# Nanobody swaps against UPF0102 protein CathTA2_2334

Target, CathTA2_2334 from Caldalkalibacillus: MSEWRKWLGSYGEKLVEKRYCAAGFELVERNFRCRTGEIDLIFKKGECLYFVEVRTKSSAAYGTAEESITLRKKATIQKVSQLFLLQRNMTEMHVQYDVVTVYIDTKQKQAWVRRYPHAF

Starting nanobody and first reference, numbered sequentially: EVQVVESGGGLVQPGGSLRLSCAASGFSLISDGRGIGWYRQAPGNQHERVAIIRHSGSTNYPDSVKGRFTISRDNAKNTGYLQMNSLKSEDTAVYYCATIYEFEGFNFPDYWGQGTQVTVSS

Predicted structure:
């Protein structure tokens, strides 16, 4: 179970990275971590940095439930992103927080992606 | 810019045939390692994949269309095809073509066409 969950999360992050790069985004960092939390993916396009939270679910959940993030999780991402901006001297950049959900159908060997730009 | 455009839809009687085309531009199916998938959606339903041809040339069909639908491609024309035979009223749907990127054993439909209507009725 935990190895499957690790694989699923890693697969989702890799797929989202491929999708963003194909859309012209530049990958800045993967899995930026500090004591208070982690940001899954960070991209740049133009004058904007995109802090992306990746969630991976089974395809049975596709289209059934609204994708949500707790207020605590949002605050953590915002705090970690501010540290990133300071450490990289990028505090002048516009910022955007995206959530991307990846749905996996293991029976059909198919994946779907749903992007929520400006999620918070 | 990558584009895919479907054509060949229309009205057909039960038992009839149609051939759908999926013309890709802005990339090469061969050199970019892409497959083609055909999906359909009737009102109120989710997309159903009805055929896939992978970059390798391997194909797959759900039981609902197996034996009646055949996917193929012409790499020189950068075009995929869906031959639909023995059509039934339940095949009525908007048919979408998508390019397929295989990533670590899973198929990801990444560029979609606008859809072409197929209507099977007497």
């Amino acid at each position: 179970m935990s190895e499957w969950r690790k694989w699923l999360g890693s697969y989702g992050e890799k797929l989202v990275e491929k999708r963003y790069c194909a859309a012209g985004f530049e990958l800045v960092e993967r899995n930026f971590r500090c004591r208070t939390g982690e940001i899954d993916l960070i991209f740049k396009k133009g004058e904007c940095l995109y802090f992306v939270e990746v969630r991976t679910k089974s395809s049975a959940a596709y289209g059934t439930a609204e994708e949500s993030i707790t207020l605590r999780k949002k605050a953590t991402i915002q705090k970690v992103s501010q540290l990133f901006l300071l450490q990289r001297n990028m505090t002048e950049m516009h910022v955007q927080y995206d959530v991307v959900t990846v749905y996996i159908d293991t029976k059909q060997k198919q994946a779907w992606v749903r992007r929520y730009p400006h999620a918070f | 810019e990558v584009q895919v455009v479907e054509s060949g839809g229309g009205l057909v009687q039960p038992g009839g045939s149609l051939r759908l085309s999926c013309a890709a531009s802005g990339f090469s199916l061969i050199s970019d390692g892409r497959g083609i998938g055909w999906y359909r959606q009737a009102p109120g339903n989710q997309h159903e994949r009805v055929a896939i041809i992978r970059h390798s040339g391997s194909t797959n069909y759900p039981d609902s269309v197996k034996g009646r639908f055949t996917i193929s491609r012409d790499n020189a024309k950068n075009t995929g095809y869906l031959q639909m035979n023995s059509l039934k009223s339940e095949d009525t749907a908007v048919y979408y073509c998508a390019t397929i990127y295989e990533f670590e054993g899973f198929n990801f439909p990444d560029y979609w066409g606008q859809g072409t209507q197929v209507t099977v009725s007497s």

All structures and effects on binding described here are computed, not measured.

## R54W and E104Y

Problem: Binder Arg54, in CDR2, has no stable target contact, while Glu104, in CDR3, touches target Tyr11 and forms a salt bridge with Lys14. What do two aromatic swaps do?

Solution: The mutant is predicted to weaken binding. It cannot be placed reliably on the target, so losing the salt bridge is only a possible cause.

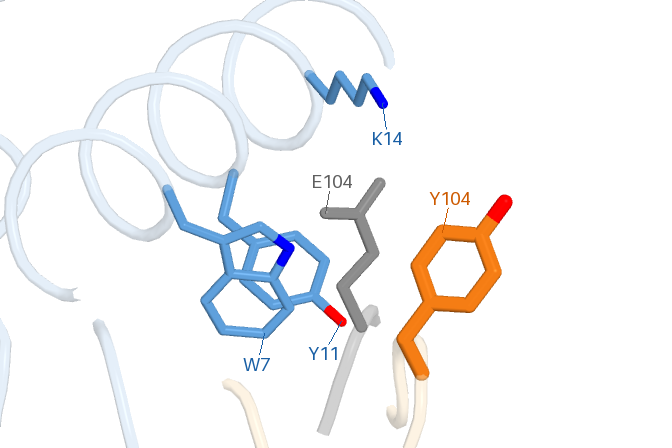
E104Y beside target Trp7, Tyr11 and Lys14, with the old side chain gray, the new one orange and target residues blue. In every panel, a dashed line is a polar contact in that particular model; the discussion ignores those that don't recur across predictions.

## F106Y and P109L

Problem: In CDR3, Phe106 touches target Trp7, Tyr11, Ile104, Thr106, Lys109 and Gln110, and binder Pro109 rests against target Trp112. How do tyrosine and leucine compare?

Solution: The modelled interaction gets much stronger, and this mutant becomes the reference. Binder Tyr106 keeps the old partners except Trp7 and Tyr11. Binder Leu109 still touches target Trp112 and adds backbone hydrogen bonds to Ala111 and Val113, although binder Tyr39 and Arg49 lose hydrogen bonds. Unlike proline, leucine has a backbone NH, which probably extends pairing with the target strand, but neither swap is tested alone.

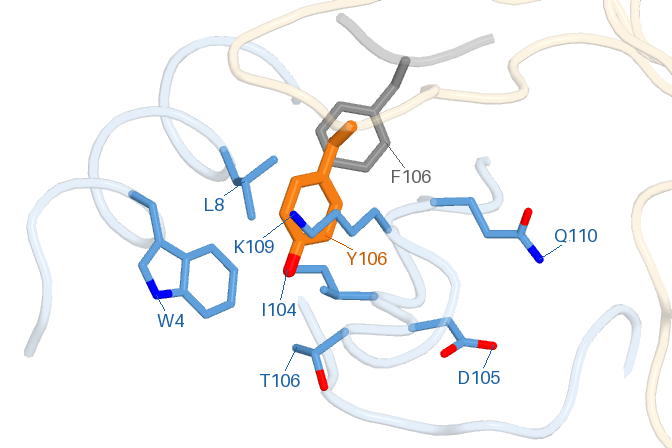
F106Y among target Ile104, Thr106, Lys109 and Gln110.

## Y106R and L109W

Problem: Binder Tyr106 meets target Ile104, Thr106, Lys109 and Gln110, while binder Leu109 pairs with the strand. What follows from arginine and tryptophan?

Solution: The mutant underperforms in silico. Binder Trp109 preserves the pairing and hydrogen-bonds to target Gln110, while binder Arg106 trades target Thr106 and Gln110 for Tyr11. A flexible, charged chain may fill this site less well than a ring.

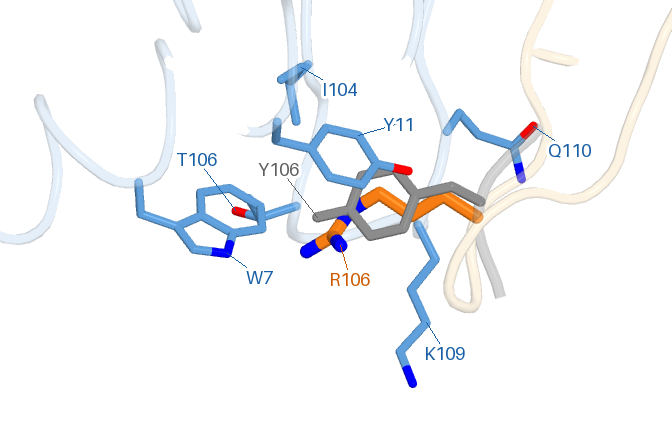
Y106R near target Tyr11, Ile104 and Lys109, with the old binder laid onto the new pose.

## N107V and Y111E

Problem: In CDR3, Asn107 makes backbone hydrogen bonds with target Lys109 and Ala111, and Tyr111 leans on target Arg19. How do valine and glutamate fare?

Solution: Predicted binding is about unchanged, so the reference stays. Binder Val107 keeps the backbone bonds, which apparently do not need asparagine. Binder Glu111 only grazes target Arg19, but a new salt bridge from binder Asp110 to that arginine may compensate.

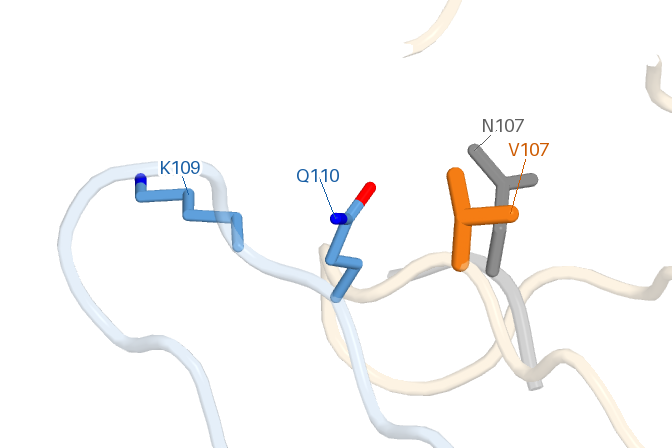
N107V beside target Lys109 and Gln110.

## Y101D and F103D

Problem: CDR3 residues Tyr101 and Phe103 both touch Tyr11 on the target helix, the former also reaching Leu15 and the latter Trp7. What if both become aspartate?

Solution: The swaps are expected to reduce affinity. Binder Asp101 and Asp103 form salt bridges with target Arg19 and Lys18, respectively, but these probably fail to repay the loss of two rings against the helix's hydrophobic face.

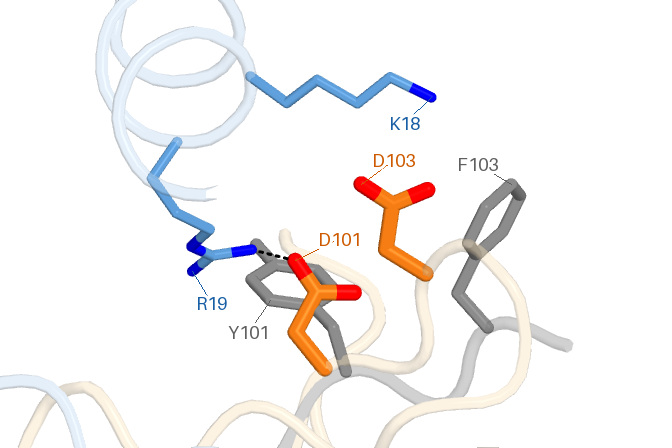
Y101D and F103D by target Lys18 and Arg19, with the old binder laid onto the new pose.

## L109D and Y111R

Problem: Binder Leu109 lies against target Trp112, and binder Tyr111 against target Arg19. What happens when both are charged?

Solution: The modelled interaction gets much weaker, and no dependable binding geometry emerges. Plausibly, aspartate is costly to bury beside tryptophan, and the new arginine repels target Arg19.

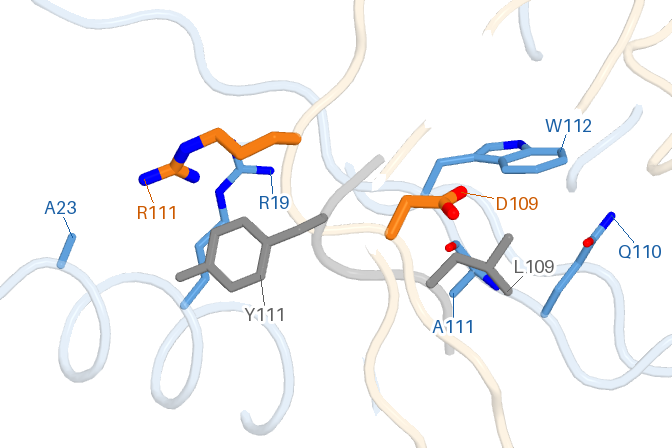
L109D and Y111R with target Arg19, Gln110 and Trp112.

## Y101P and Y106F

Problem: Binder Tyr101 contacts target Tyr11 and Leu15, while binder Tyr106 sits by the target loop around Thr106. How do proline and phenylalanine perform?

Solution: The mutant underperforms badly in silico. Its placement is too uncertain for contacts to explain why, though proline may distort CDR3 and phenylalanine lacks tyrosine's hydroxyl.

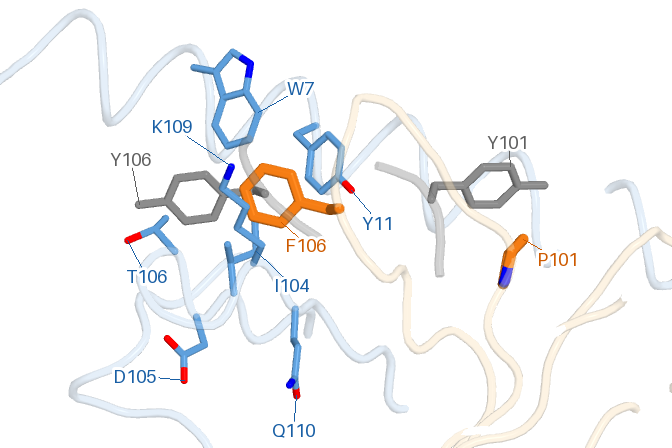
Y101P and Y106F with target Tyr11, Ile104 and Thr106.

## Y101E and N107V

Problem: Binder Tyr101 touches target Tyr11 and Leu15, and binder Asn107 pairs with the target backbone. What do glutamate and valine bring?

Solution: The pair is predicted to strengthen binding greatly and is carried forward as the reference. Binder Glu101 hydrogen-bonds to target Tyr11 and forms salt bridges with Lys18 and Arg19. Binder Asp32 also engages that arginine, and binder Val107 retains the backbone bonds. Matching the helix's positive charge probably helps, although the two swaps' contributions are not separated.

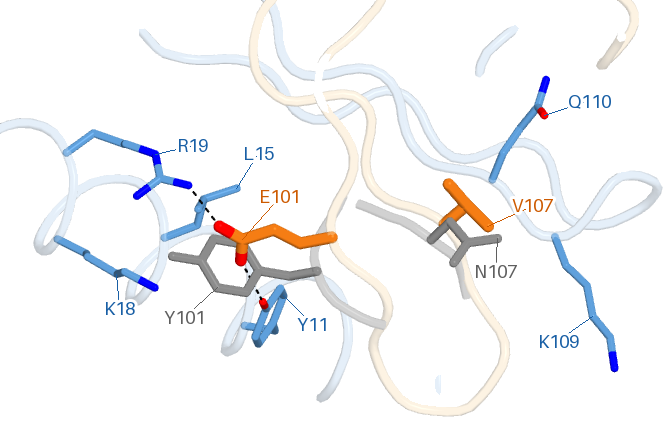
Y101E and N107V with target Tyr11, Lys18, Arg19 and Lys109.

## F103L and Y106F

Problem: Binder Phe103 covers target Trp7 and Tyr11, and binder Tyr106 now meets target Leu8, Thr106, Lys109 and Gln110. What does trimming both do?

Solution: Affinity is expected to fall sharply. Binder Leu103 loses target Trp7, while binder Phe106 keeps its neighbors and adds target Trp4. Binder Asp32 and Glu101 lose their bridges to target Arg19, so a looser hold on the helix may contribute, as may the missing hydroxyl.

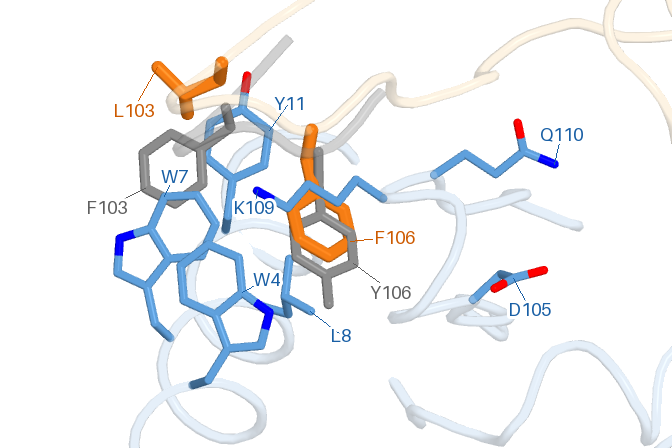
F103L and Y106F among target Trp4, Trp7, Leu8 and Tyr11.

## F108L and L109H

Problem: In CDR3, Phe108 nestles among target Leu8, Tyr11, Val102 and Ala111, while binder Leu109 follows the strand. How do leucine and histidine compare?

Solution: The modelled interaction gets weaker. The binder shifts, and its Leu108 meets target Leu15 and Lys18 instead. Binder His109 keeps the pairing and hydrogen-bonds to target Gln110, which suggests that vacating the hydrophobic pocket may be the larger cost.

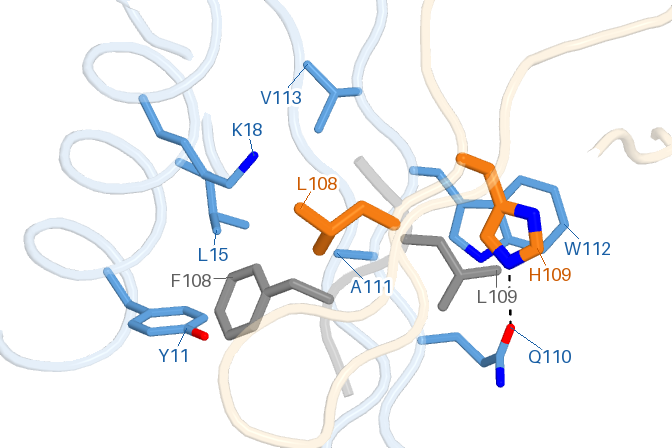
F108L and L109H near target Leu15, Lys18, Gln110 and Trp112.

## E104M and D110V

Problem: In CDR3, Glu104 touches target Trp7, while Asp110 touches target Leu15 and forms salt bridges with Arg19 and Arg115. What if both acids turn hydrophobic?

Solution: This is predicted to weaken binding. Binder Met104 and Val110 still touch target Trp7 and Leu15, respectively, but valine cannot form salt bridges, and binder Asp32 and Glu101 also release target Arg19. The broken charge network is the likely cause.

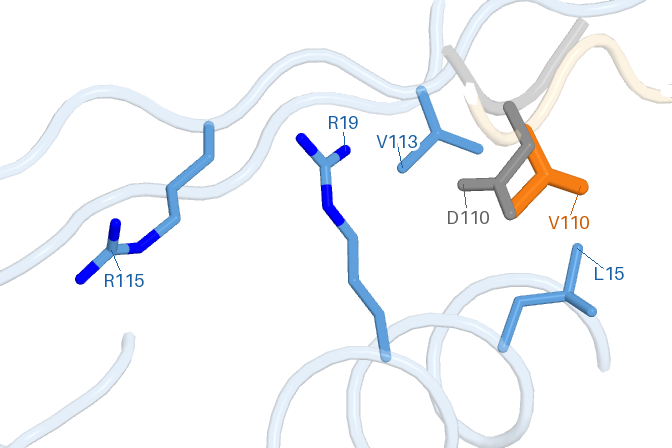
D110V beside target Leu15, Arg19 and Arg115.

## F108H and Y111Q

Problem: Binder Phe108 occupies the pocket between helix and strands, and binder Tyr111 lies against target Arg19 and Arg115. How do histidine and glutamine fare?

Solution: The mutant underperforms by a wide margin in silico. Binder His108 reaches only target Leu15 and Ala111, and binder Gln111 has no lasting contact. Smaller, more polar side chains probably cover these surfaces poorly.

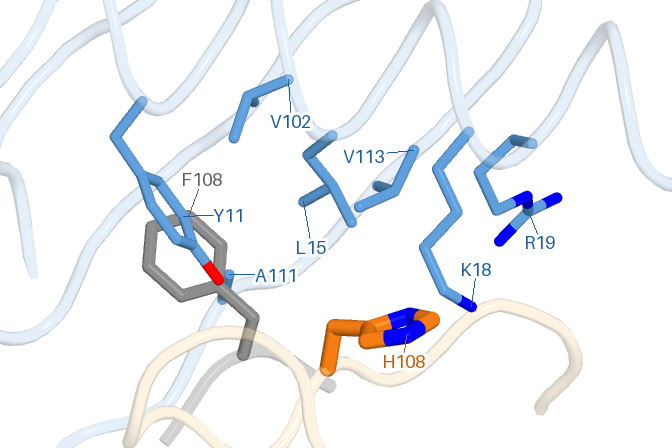
F108H among target Tyr11, Leu15, Val102 and Ala111.

## R34S and Y106K

Problem: Binder Arg34, in CDR1, sits near the like-charged target Arg19, and binder Tyr106 touches target Leu8, Thr106, Lys109 and Gln110. What do serine and lysine change?

Solution: The swaps are expected to reduce affinity greatly, and the model settles on no trustworthy arrangement. Losing the ring at binder position 106 may outweigh any relief from repulsion.

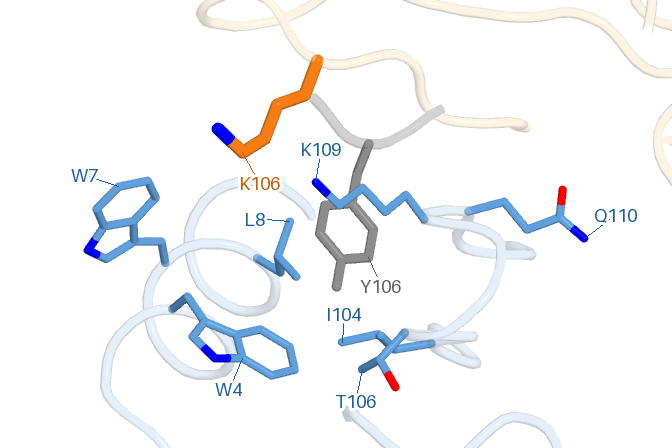
Y106K near target Leu8, Thr106 and Lys109, with the mutant laid onto the reference's pose.

## E101P and F108V

Problem: Binder Glu101 engages target Tyr11, Lys18 and Arg19, while binder Phe108 fills the hydrophobic pocket. What results from proline and valine?

Solution: The modelled interaction gets far weaker. Binder Pro101 makes no consistent contact, and binder Val108 touches only target Leu15. Losing charge pairing and pocket filling together probably explains the drop.

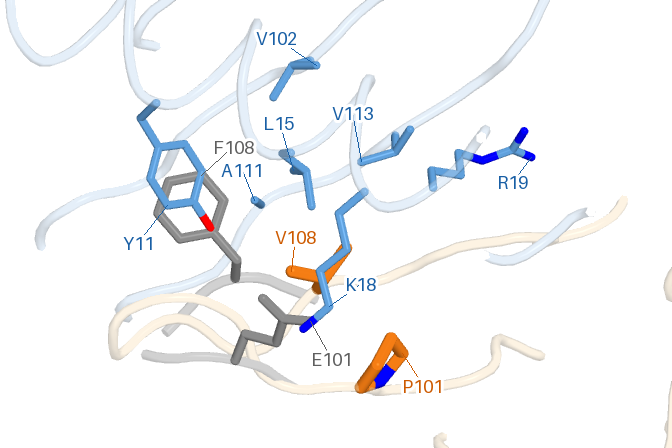
E101P and F108V with target Tyr11, Leu15, Lys18 and Arg19.

## E101P and L109P

Problem: Binder Glu101 bridges target Lys18 and Arg19, and binder Leu109 bonds to the backbone of target Ala111 and Val113. What do two prolines do?

Solution: They are predicted to weaken binding severely. The binder shifts, its Pro101 disengages, and its Pro109 touches target Trp112 without the backbone bonds. Regained hydrogen bonds from framework Tyr39 and Arg49 apparently cannot compensate.

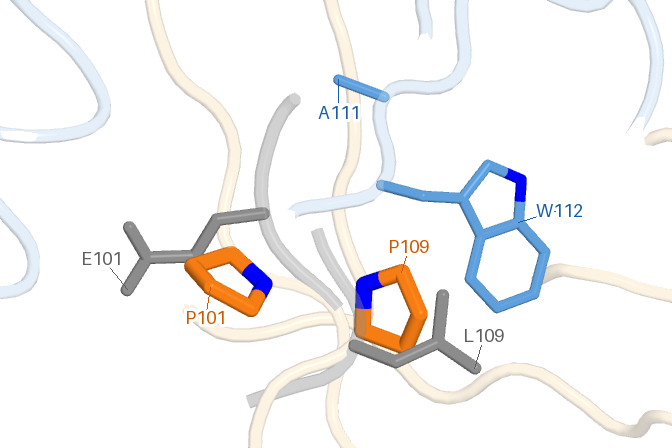
E101P and L109P with target Ala111 and Trp112, the old binder laid onto the new pose.

## F103W and V107E

Problem: Binder Phe103 rests on target Trp7 and Tyr11, and binder Val107 pairs with target Lys109 and Ala111. How do a larger ring and an acid perform?

Solution: In silico, the mutant underperforms heavily. Both positions keep their contacts, and binder Glu107 adds a hydrogen bond to target Gln110. Binder Asp110 loses its backbone bond to target Arg115, but the contacts do not explain so large a decline.

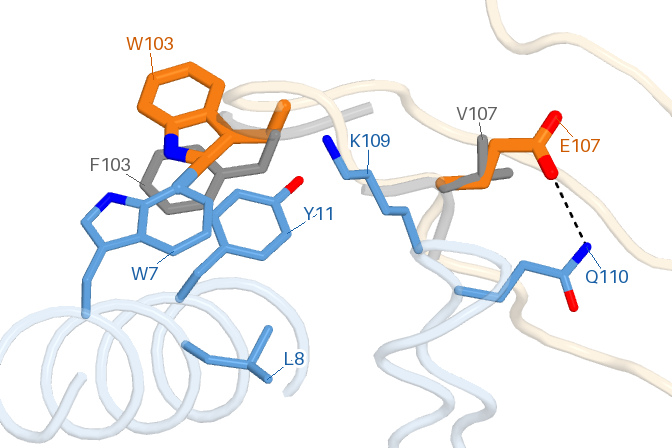
F103W and V107E beside target Trp7, Tyr11 and Gln110.

## D32S and Y106L

Problem: Binder Asp32, in CDR1, forms a salt bridge with target Arg19, and binder Tyr106 spans target Leu8, Thr106, Lys109 and Gln110. What follows from serine and leucine?

Solution: Reduced affinity is expected. Binder Ser32 has no regular partner, and binder Leu106 touches only target Tyr11 and Lys109. Both the missing charge and the missing ring may matter.

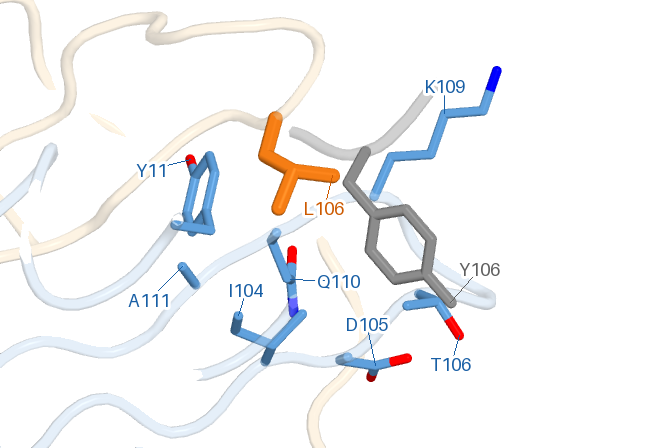
Y106L near target Tyr11, Thr106 and Lys109.

## F103I and V107Y

Problem: Binder Phe103 contacts target Trp7 and Tyr11, while binder Val107 holds the strand through its backbone. How do isoleucine and tyrosine compare?

Solution: The modelled interaction gets much weaker. Both positions keep their partners, although binder Asp32 loses its bridge to target Arg19. Isoleucine may fit the aromatic patch less closely, but the contacts leave the size of the loss unexplained.

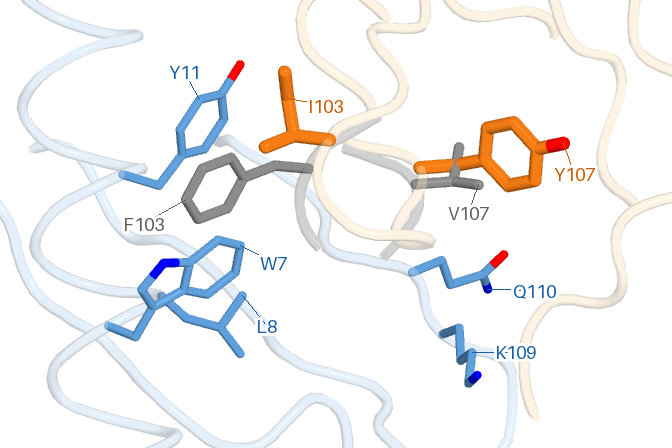
F103I and V107Y with target Trp7, Tyr11 and Lys109.

## The resulting design and what the target wants

The best design carries Y101E, F106Y, N107V and P109L. It far outperforms the start in silico, and its interface is predicted with confidence.

Final sequence: EVQVVESGGGLVQPGGSLRLSCAASGFSLISDGRGIGWYRQAPGNQHERVAIIRHSGSTNYPDSVKGRFTISRDNAKNTGYLQMNSLKSEDTAVYYCATIEEFEGYVFLDYWGQGTQVTVSS

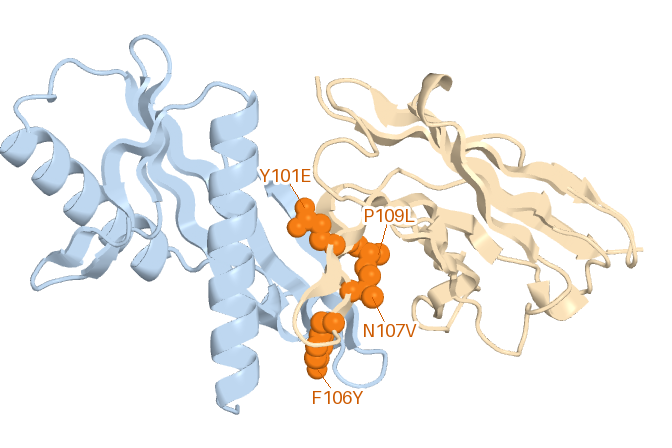
The whole final complex, with the target pale blue, the binder pale orange and side chains that differ from the start as orange spheres.

The predictions favor a CDR3 that pairs with the target strand while covering the neighboring helix. Binder positions 107 and 109 supply the backbone bonds, with valine and leucine in the best design, though intact pairing alone does not ensure a good result. For the hydrophobic surfaces, they favor binder Phe103 against target Trp7 and Tyr11, binder Tyr106 beside the target loop, and binder Phe108 in the pocket. Acidic binder residues Asp32, Glu101 and Asp110 complement the basic patch of target Lys18, Arg19 and Arg115, while binder Tyr111 lies against the two arginines.

The predictions disfavor proline at binder positions 101 and 109, aspartate at 109, replacement of the rings at 103, 106 and 108, and removal of the acids facing the basic patch. Because every mutant pairs two swaps, these preferences for single positions remain inferences.